Designing a minibinder against a Paracoccus MarR family regulator

The target is a MarR family transcriptional regulator from Paracoccus: MPTHSQSLFEVFLTLSRIMRGLFDNRAQDMGLTYARARLLVTIARQEGATQTELANLLQIETPTLKRQLDALEEMQLAERRPSPGDARKYTIYLTGKARLARLVRFREEIEASVFEGISAEDIETTREVLARMSANAERLGAK

The starting minibinder is: MLPPLTEEEAKALFEKGAEKAKELKERLDSGEDSSDEALDAYYDAQYDQDDGFLRMLDHIAERNR

Computed backbone of the complex, before any changes:
């Protein structure tokens, strides 16, 4: 029987597209725009970050980040806490409501479902190969 | 699953995405446009840029088989 062979890039594009679709679906279930959903999961990964740190992670300016954060606070999905030792700075956390949301657990859902039937050894090898490819690409872009 | 693009169409997607992302970021950074729609469009343009780039690489890899 003929075997179909996909290039590595074609496989990567296909996976990326499917994953984006899953993410968009979960965001829509919460009534979130893509930008707000991205901010929410970024907060989940970096609880305790400042607004400036979150803006840098998302590569947007602080006023834009602040507006998106205000929207999440209005929805009771995020909260600002005064930074220890500097009341002029705020650190950003999820609310209890947000921790129950399916979107916030997106990584866990992926690991439970998308990795099903794939050995931990194969997943670790894949992670290592992708890390090497990223380093090579970074060197190419640096000069 | 993905609709096929020619190499030329992939290049156009990459270039159009890059141009649109640059324009939207400038408007967002200056405050000229602060809408949710502009921010989502900015992220979509970045996605198009990456999509076009990777499809270009896929065509190059296919030629070298």
């Amino acid at each position: 029987m003929p075997t179909h062979s996909q290039s590595l890039f074609e496989v990567f594009l296909t996976l990326s597209r499917i994953m984006r679709g899953l993410f968009d679906n979960r965001a829509q279930d919460m009534g979130l725009t893509y930008a707000r959903a991205r901010l929410l999961v970024t907060i989940a990964r970096q609880e305790g970050a400042t607004q400036t740190e979150l803006a840098n992670l998302l590569q947007i300016e602080t006023p834009t980040l602040k507006r998106q954060l205000d929207a999440l606070e209005e929805m009771q999905l995020a909260e600002r806490r005064p930074s220890p030792g500097d009341a002029r700075k705020y650190t950003i956390y999820l609310t209890g409501k947000a921790r129950l949301a399916r979107l916030v657990r997106f990584r866990e859902e992926i690991e439970a479902s998308v990795f099903e039937g794939i050995s931990a050894e194969d997943i670790e090898t894949t992670r290592e190969v992708l890390a090497r490819m990223s380093a090579n690409a970074e060197r190419l872009g640096a000069k | 699953m993905l609709p096929p693009l020619t190499e030329e169409e992939a290049k156009a997607l990459f270039e159009k995405g890059a141009e649109k992302a640059k324009e939207l970021k400038e408007r967002l950074d200056s405050g000229e446009d602060s809408s949710d729609e502009a921010l989502d469009a900015y992220y979509d343009a970045q996605y198009d840029q990456d999509d076009g780039f990777l499809r270009m690489l896929d065509h190059i890899a296919e030629r070298n088989r």

Nothing here comes from an experiment: both the structures and the effects on binding are computational predictions.

Trial 1. If A61M is introduced into the binder, predicted binding stays about the same. A61, in the binder's second helix, has no steady contact with the target, and the variant's model is too uncertain to show whether methionine finds one. The starting design remains the parent, meaning the best design so far and the basis for the next trial.

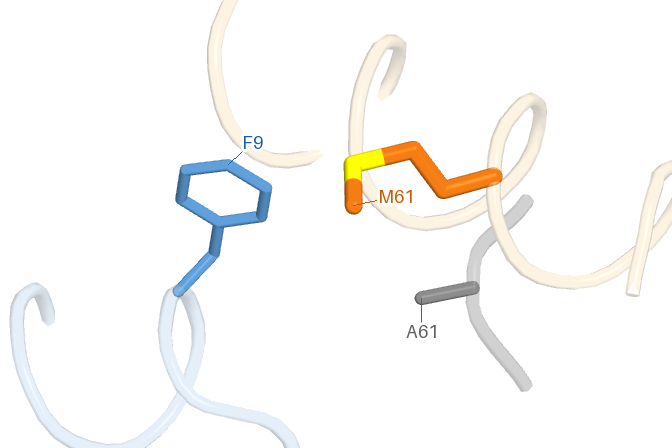
Binder substitution A61M near target F9, with the old side chain in gray, the new one in orange and the target in blue. Dashes in these pictures mark polar contacts in a single prediction; the discussion ignores those that don't recur across predictions.

Trial 2. In the presence of D29N, D40N and M56D, modelled binding appears diminished. In the parent, D29 on the first helix lies against the like-charged target E61, D40 hydrogen bonds to the backbone of target A35, and M56 has no lasting contact. The variant cannot be placed reliably, so the loss cannot be traced to any one substitution. The parent stays.

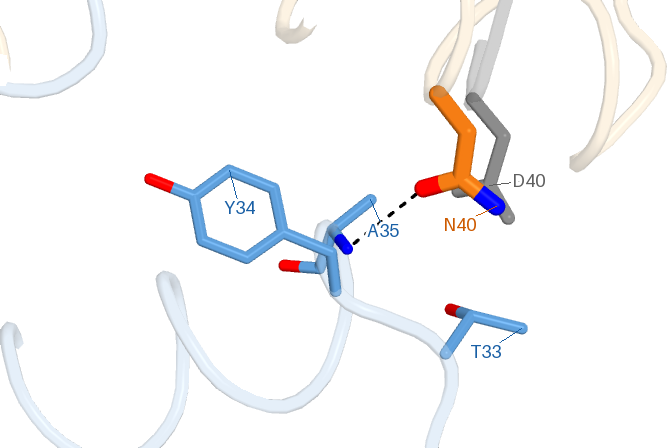
Binder substitution D40N with target T33, Y34 and A35.

Trial 3. The predicted effect of L57A on binding, judged against the parent, is neutral. Leucine at this second-helix position rests on target F9, which alanine only grazes, while binder D40 gains a contact with target Y34. The leucine seems dispensable, but the substitution is not kept.

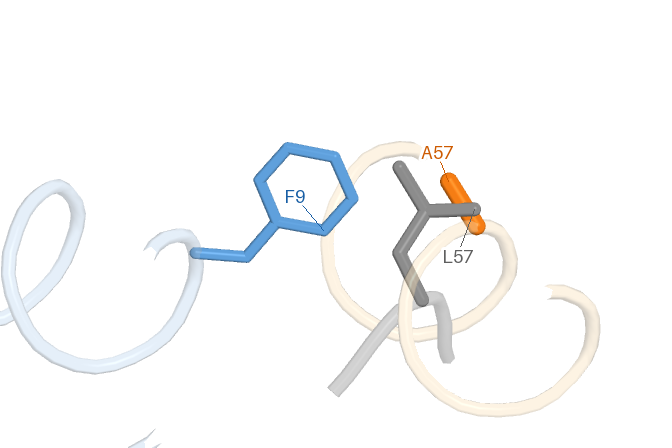
Binder substitution L57A beside target F9.

Trial 4. If R65S is introduced, binding is expected to change little. R65 is the binder's last residue and makes no steady target contact, which may explain the indifference, though the serine's position is uncertain. The parent is unchanged.

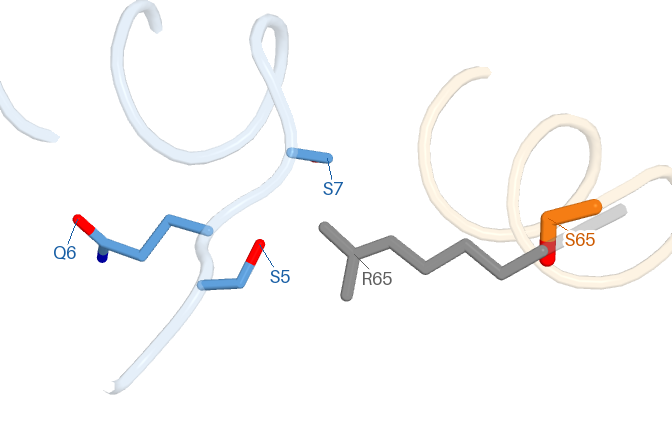
Binder substitution R65S, laid onto the parent's pose, near target S5, Q6 and S7.

Trial 5. With D40S, Y42F and R55K present, predicted binding appears weaker. The parent's D40 bonds to the backbone of target A35, whereas its Y42 only brushes target Q59 and I60, and its R55 only brushes target L13. Serine may be too short to keep that bond, but there is no dependable model to check, and the other two could contribute. All three are dropped.

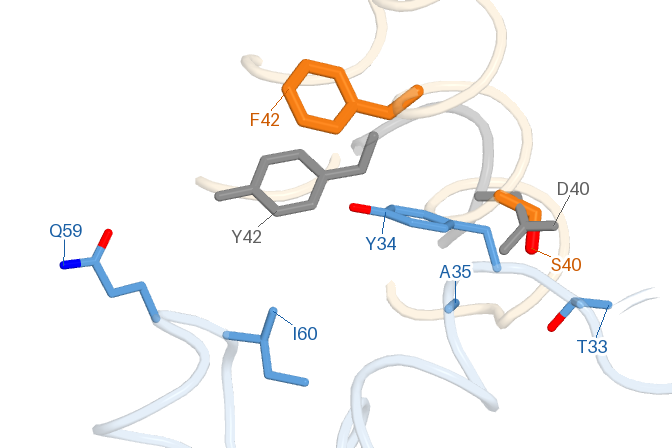
Binder substitutions D40S and Y42F with target T33, Y34, A35, Q59 and I60.

Trial 6. The computed effect of L2Q with D29L is a reduction in binding. L2, in the binder's opening loop, lies against target L13 and R17, a contact that polar glutamine may suit less well. D29L removes a negative charge near target E61, yet the pair still loses and is discarded. The new contacts are unresolved.

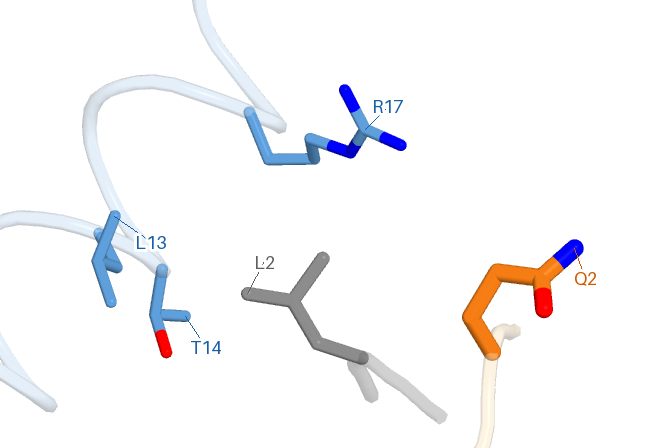
Binder substitution L2Q, laid onto the parent's pose, with target L13, T14 and R17.

Trial 7. If L39I, R55K and L57M go in together, binding is predicted to weaken. Of these second-helix residues, L39 nestles among target A35, T64 and Q68, R55 skims target L13, and L57 meets target F9. With no trustworthy structure for the variant, this trial alone cannot say which change matters. The parent stays.

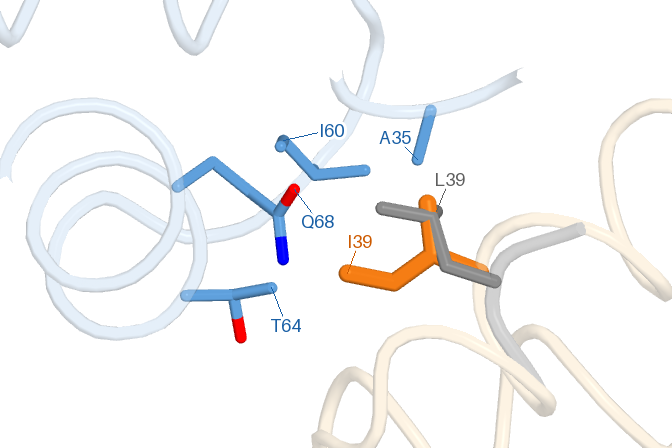
Binder substitution L39I among target A35, I60, T64 and Q68.

Trial 8. In the presence of Y47W, modelled binding appears enhanced. The tyrosine, midway along the second helix, lies against target R17 and R20, and tryptophan keeps both while also reaching target S16. Its broader ring plausibly offers more surface to the long arginine side chains. Elsewhere, binder D40 now touches target Y34, binder Y43 touches target I60, and binder Y42 hydrogen bonds to the backbone of target Q59. This variant becomes the parent.

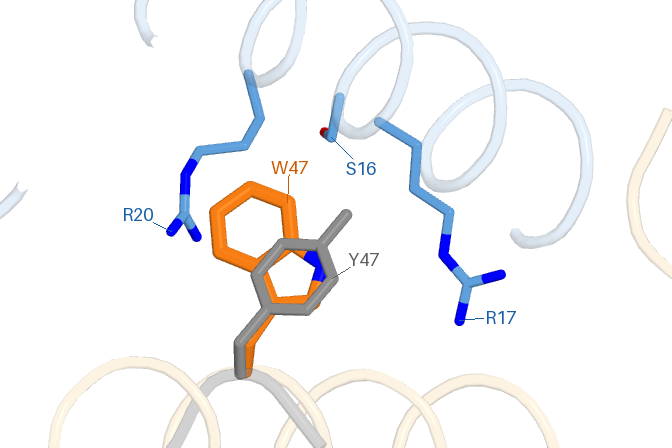
Binder substitution Y47W with target S16, R17 and R20.

Trial 9. The effect of D44S with L54F, judged against the new parent, is a reduction in predicted binding. Binder D44 forms a salt bridge with target R20, which uncharged serine cannot do. Binder L54 sits against target F12 and L13, where a rigid ring might fit poorly. Either could be responsible, and the model is too uncertain to decide. Neither is kept.

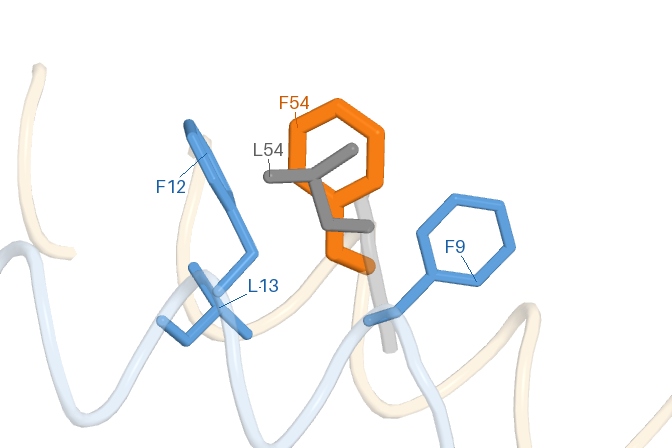
Binder substitution L54F with target F9, F12 and L13.

Trial 10. If L39H is introduced, predicted binding weakens sharply. The leucine fits against target A35, T64 and Q68, and the histidine variant has no reliable placement. A flat, polar ring is probably a poor replacement for an aliphatic side chain here, so the leucine stays.

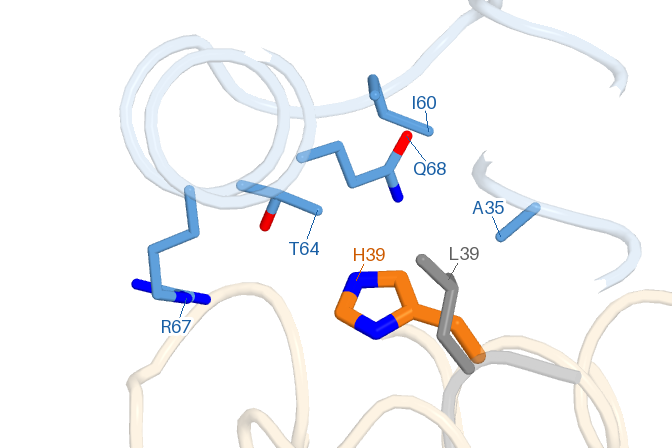
Binder substitution L39H among target A35, I60, T64, R67 and Q68.

Trial 11. In the presence of L39W, computed binding appears greatly diminished, and the variant is dropped. Its contacts cannot be read with confidence. Tryptophan is largely hydrophobic, so the likely trouble is too much bulk for the space leucine fills beside target A35, T64 and Q68.

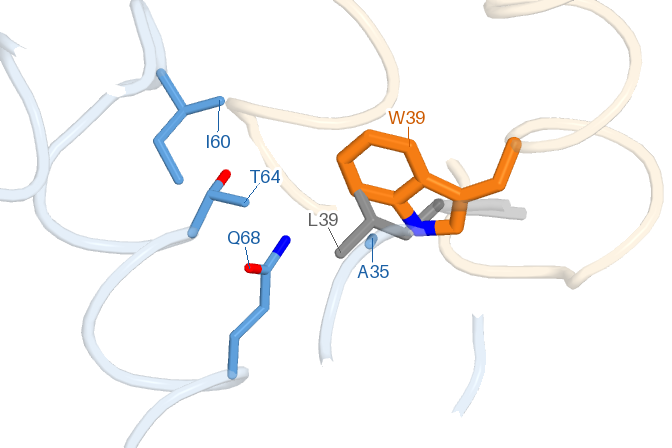
Binder substitution L39W among target A35, I60, T64 and Q68.

Trial 12. The predicted effect of L39I alone is a reduction in binding, milder than with either ring. Isoleucine matches leucine in size but branches closer to the backbone. Although the new contacts are unknown, this suggests that the site by target A35 senses shape as well as volume. It could also account for the loss in trial 7. The parent stands.

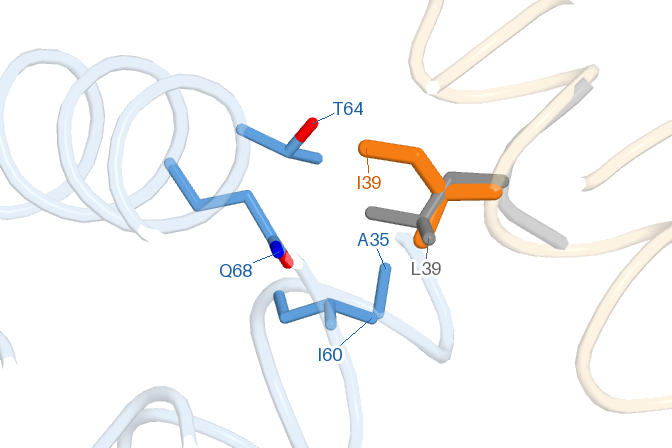
Binder substitution L39I with target A35, I60, T64 and Q68.

Trial 13. If L2Y and E62H are introduced, binding is expected to stay about the same. Binder L2 touches target L13, T14 and R17, while tyrosine keeps only R17 and adds a hydrogen bond to it, perhaps an even trade. Binder E62 has no steady partner, and histidine merely grazes target S7. The pair is not carried forward.

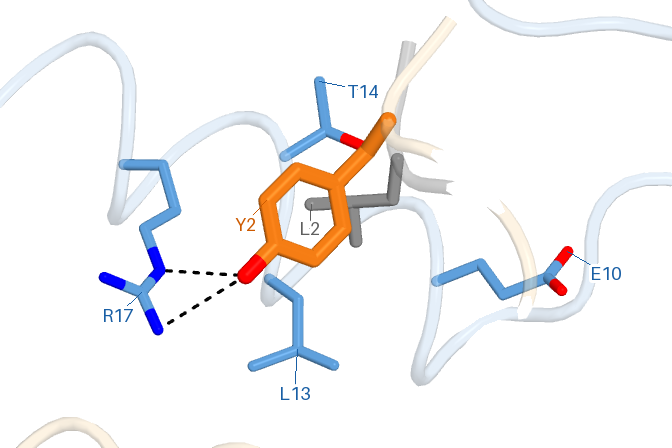
Binder substitution L2Y with target E10, L13, T14 and R17.

Trial 14. With L39V in place, modelled binding appears diminished. Valine branches like isoleucine and is shorter, so it may fail to fill the space beside target A35, T64 and Q68. No dependable structure confirms this, and the parent keeps its leucine.

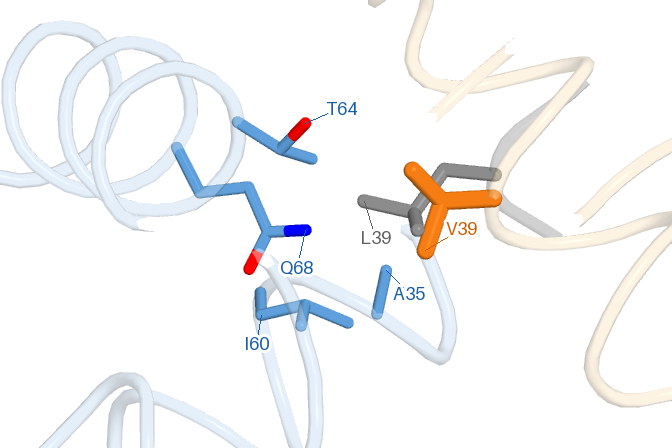
Binder substitution L39V among target A35, I60, T64 and Q68.

Trial 15. The effect of D51E with L57A is an improvement in predicted binding. Glutamate preserves the salt bridge from binder position 51 to target R17 and, being a carbon longer, also rests on target L13. Alanine at binder position 57 gives up steady contact with target F9. Since L57A alone is neutral on an earlier parent, D51E is the likelier source of the gain. Both pass into the new parent.

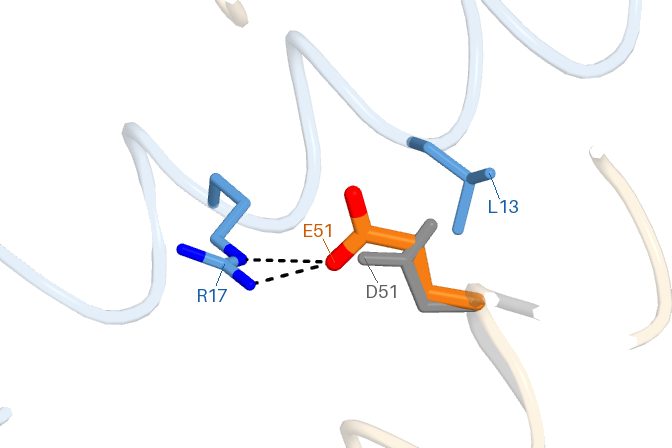
Binder substitution D51E with target L13 and R17.

Trial 16. If S34M, D36E and D44E are introduced, binding is predicted to weaken. In the loop between the binder's helices, M34 keeps serine's contact with target R67 and adds target P63. Binder E36 retains the salt bridge to target R36 but trades a hydrogen bond with target Q68 for one with target T33, and binder E44 still pairs with target R20. However, binder D40 stops packing against target Y34, and binder L54 loses target F9. The longer side chains may nudge the helix out of its seat, and the set is discarded.

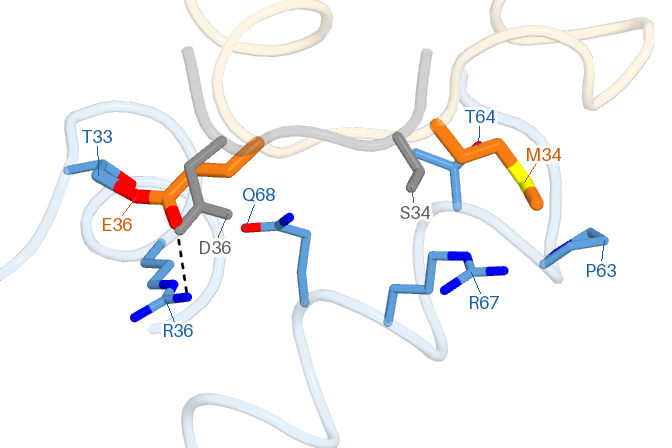
Binder substitutions D36E and S34M with target T33, R36, P63, T64, R67 and Q68.

Trial 17. In the presence of D40N alone, computed binding appears enhanced. Asparagine keeps aspartate's hydrogen bonds to the backbone of target Y34 and A35, adds one to target T33, and shifts its packing from Y34 to A35. An amide can both donate and accept hydrogen bonds, which may suit this spot. Nearby, binder S34 gains a hydrogen bond to target R67, while binder D36 gains one to target T33 and settles against target R36. This becomes the parent. D40N is also in the losing set of trial 2, a reminder that a group's result need not apply to each member.

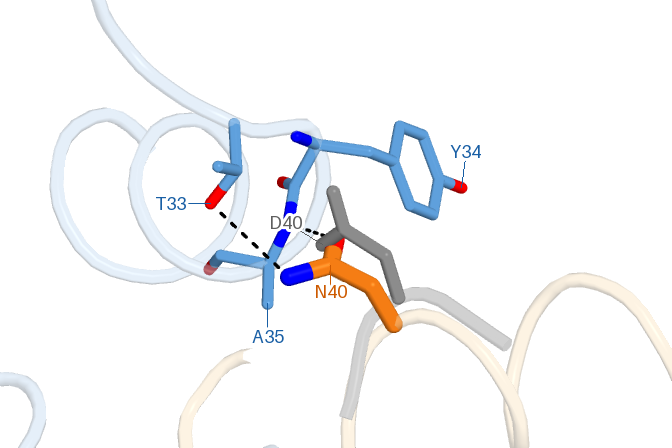
Binder substitution D40N beside target T33, Y34 and A35.

Trial 18. The predicted effect of L39R is a large reduction in binding. In this parent, the leucine is surrounded by target A35, I60, T64 and Q68. The variant cannot be positioned with confidence, but a long, charged side chain would presumably be costly to bury there. It is dropped.

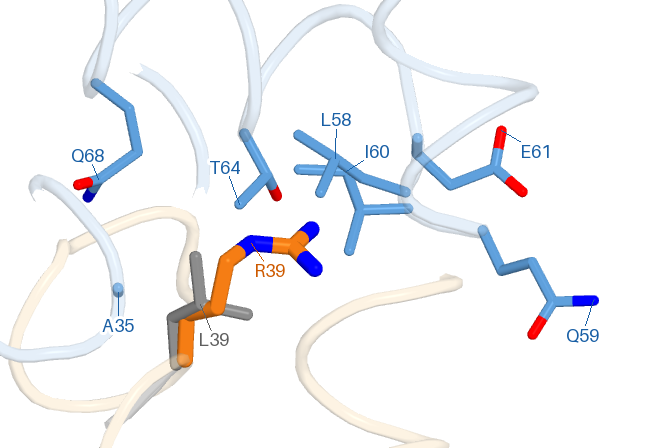
Binder substitution L39R, laid onto the parent's pose, with target residues including A35, I60, E61, T64 and Q68.

Trial 19. If Y42W, D58A and E62R are introduced, predicted binding improves. Binder Y42 has no steady contact in this parent, whereas tryptophan reaches target I60. D58A gives up a hydrogen bond to target S7 but removes a negative charge beside target E10, against which the alanine now rests. E62R turns an unengaged position into a salt bridge with that same glutamate, and binder R55 gains a contact with target L13. Better packing and better charge matching may both help, but no substitution is tested separately. All three are kept.

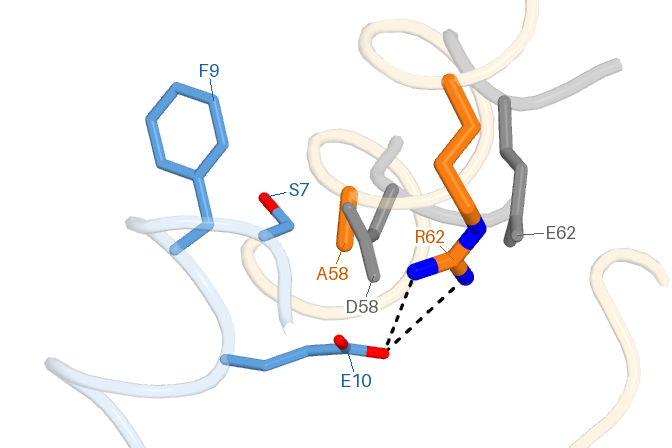
Binder substitutions D58A and E62R with target S7, F9 and E10.

The best design overall comes from trial 19 and carries D40N, Y42W, Y47W, D51E, L57A, D58A and E62R. It is predicted to bind far better than the starting design, and its interface is modelled with confidence.

Its sequence is: MLPPLTEEEAKALFEKGAEKAKELKERLDSGEDSSDEALNAWYDAQWDQDEGFLRMAAHIARRNR

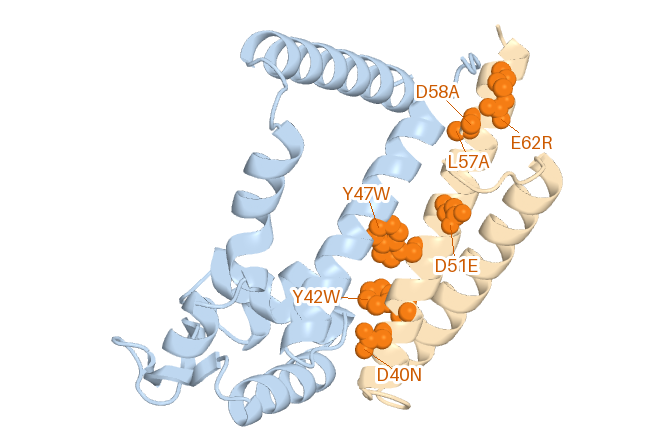
The whole final complex, with the target in pale blue, the binder in pale orange and the side chains that differ from the start as orange spheres.

The predictions favor a binder whose second helix carries most of the interface, with leucine at position 39 as the clearest preference. Just before it, the binder's S34 hydrogen bonds to target R67, and its D36 pairs with target R36. Position 40 does best with asparagine, which bonds to target T33 and the neighboring backbone. Aromatic binder residues cover the middle: W47 against target S16 and R20, W42 against target I60, and the never-varied Y43 against target Y34, A35 and R38. Binder L2 and L54 add nonpolar contact around target L13, while alanine is enough at position 57.

They also favor charges that complement the target's: acids at binder positions 44 and 51 facing target R20 and R17, and, on the evidence of one combined trial, a small neutral residue at 58 and arginine at 62 facing target E10. The main thing to avoid is replacing binder L39, where isoleucine and valine reduce predicted binding and histidine, tryptophan and arginine reduce it greatly. Lengthening binder positions 34, 36 and 44 together is also disfavored, as are the sets containing L2Q, D40S or D44S, although none of those substitutions is tested alone.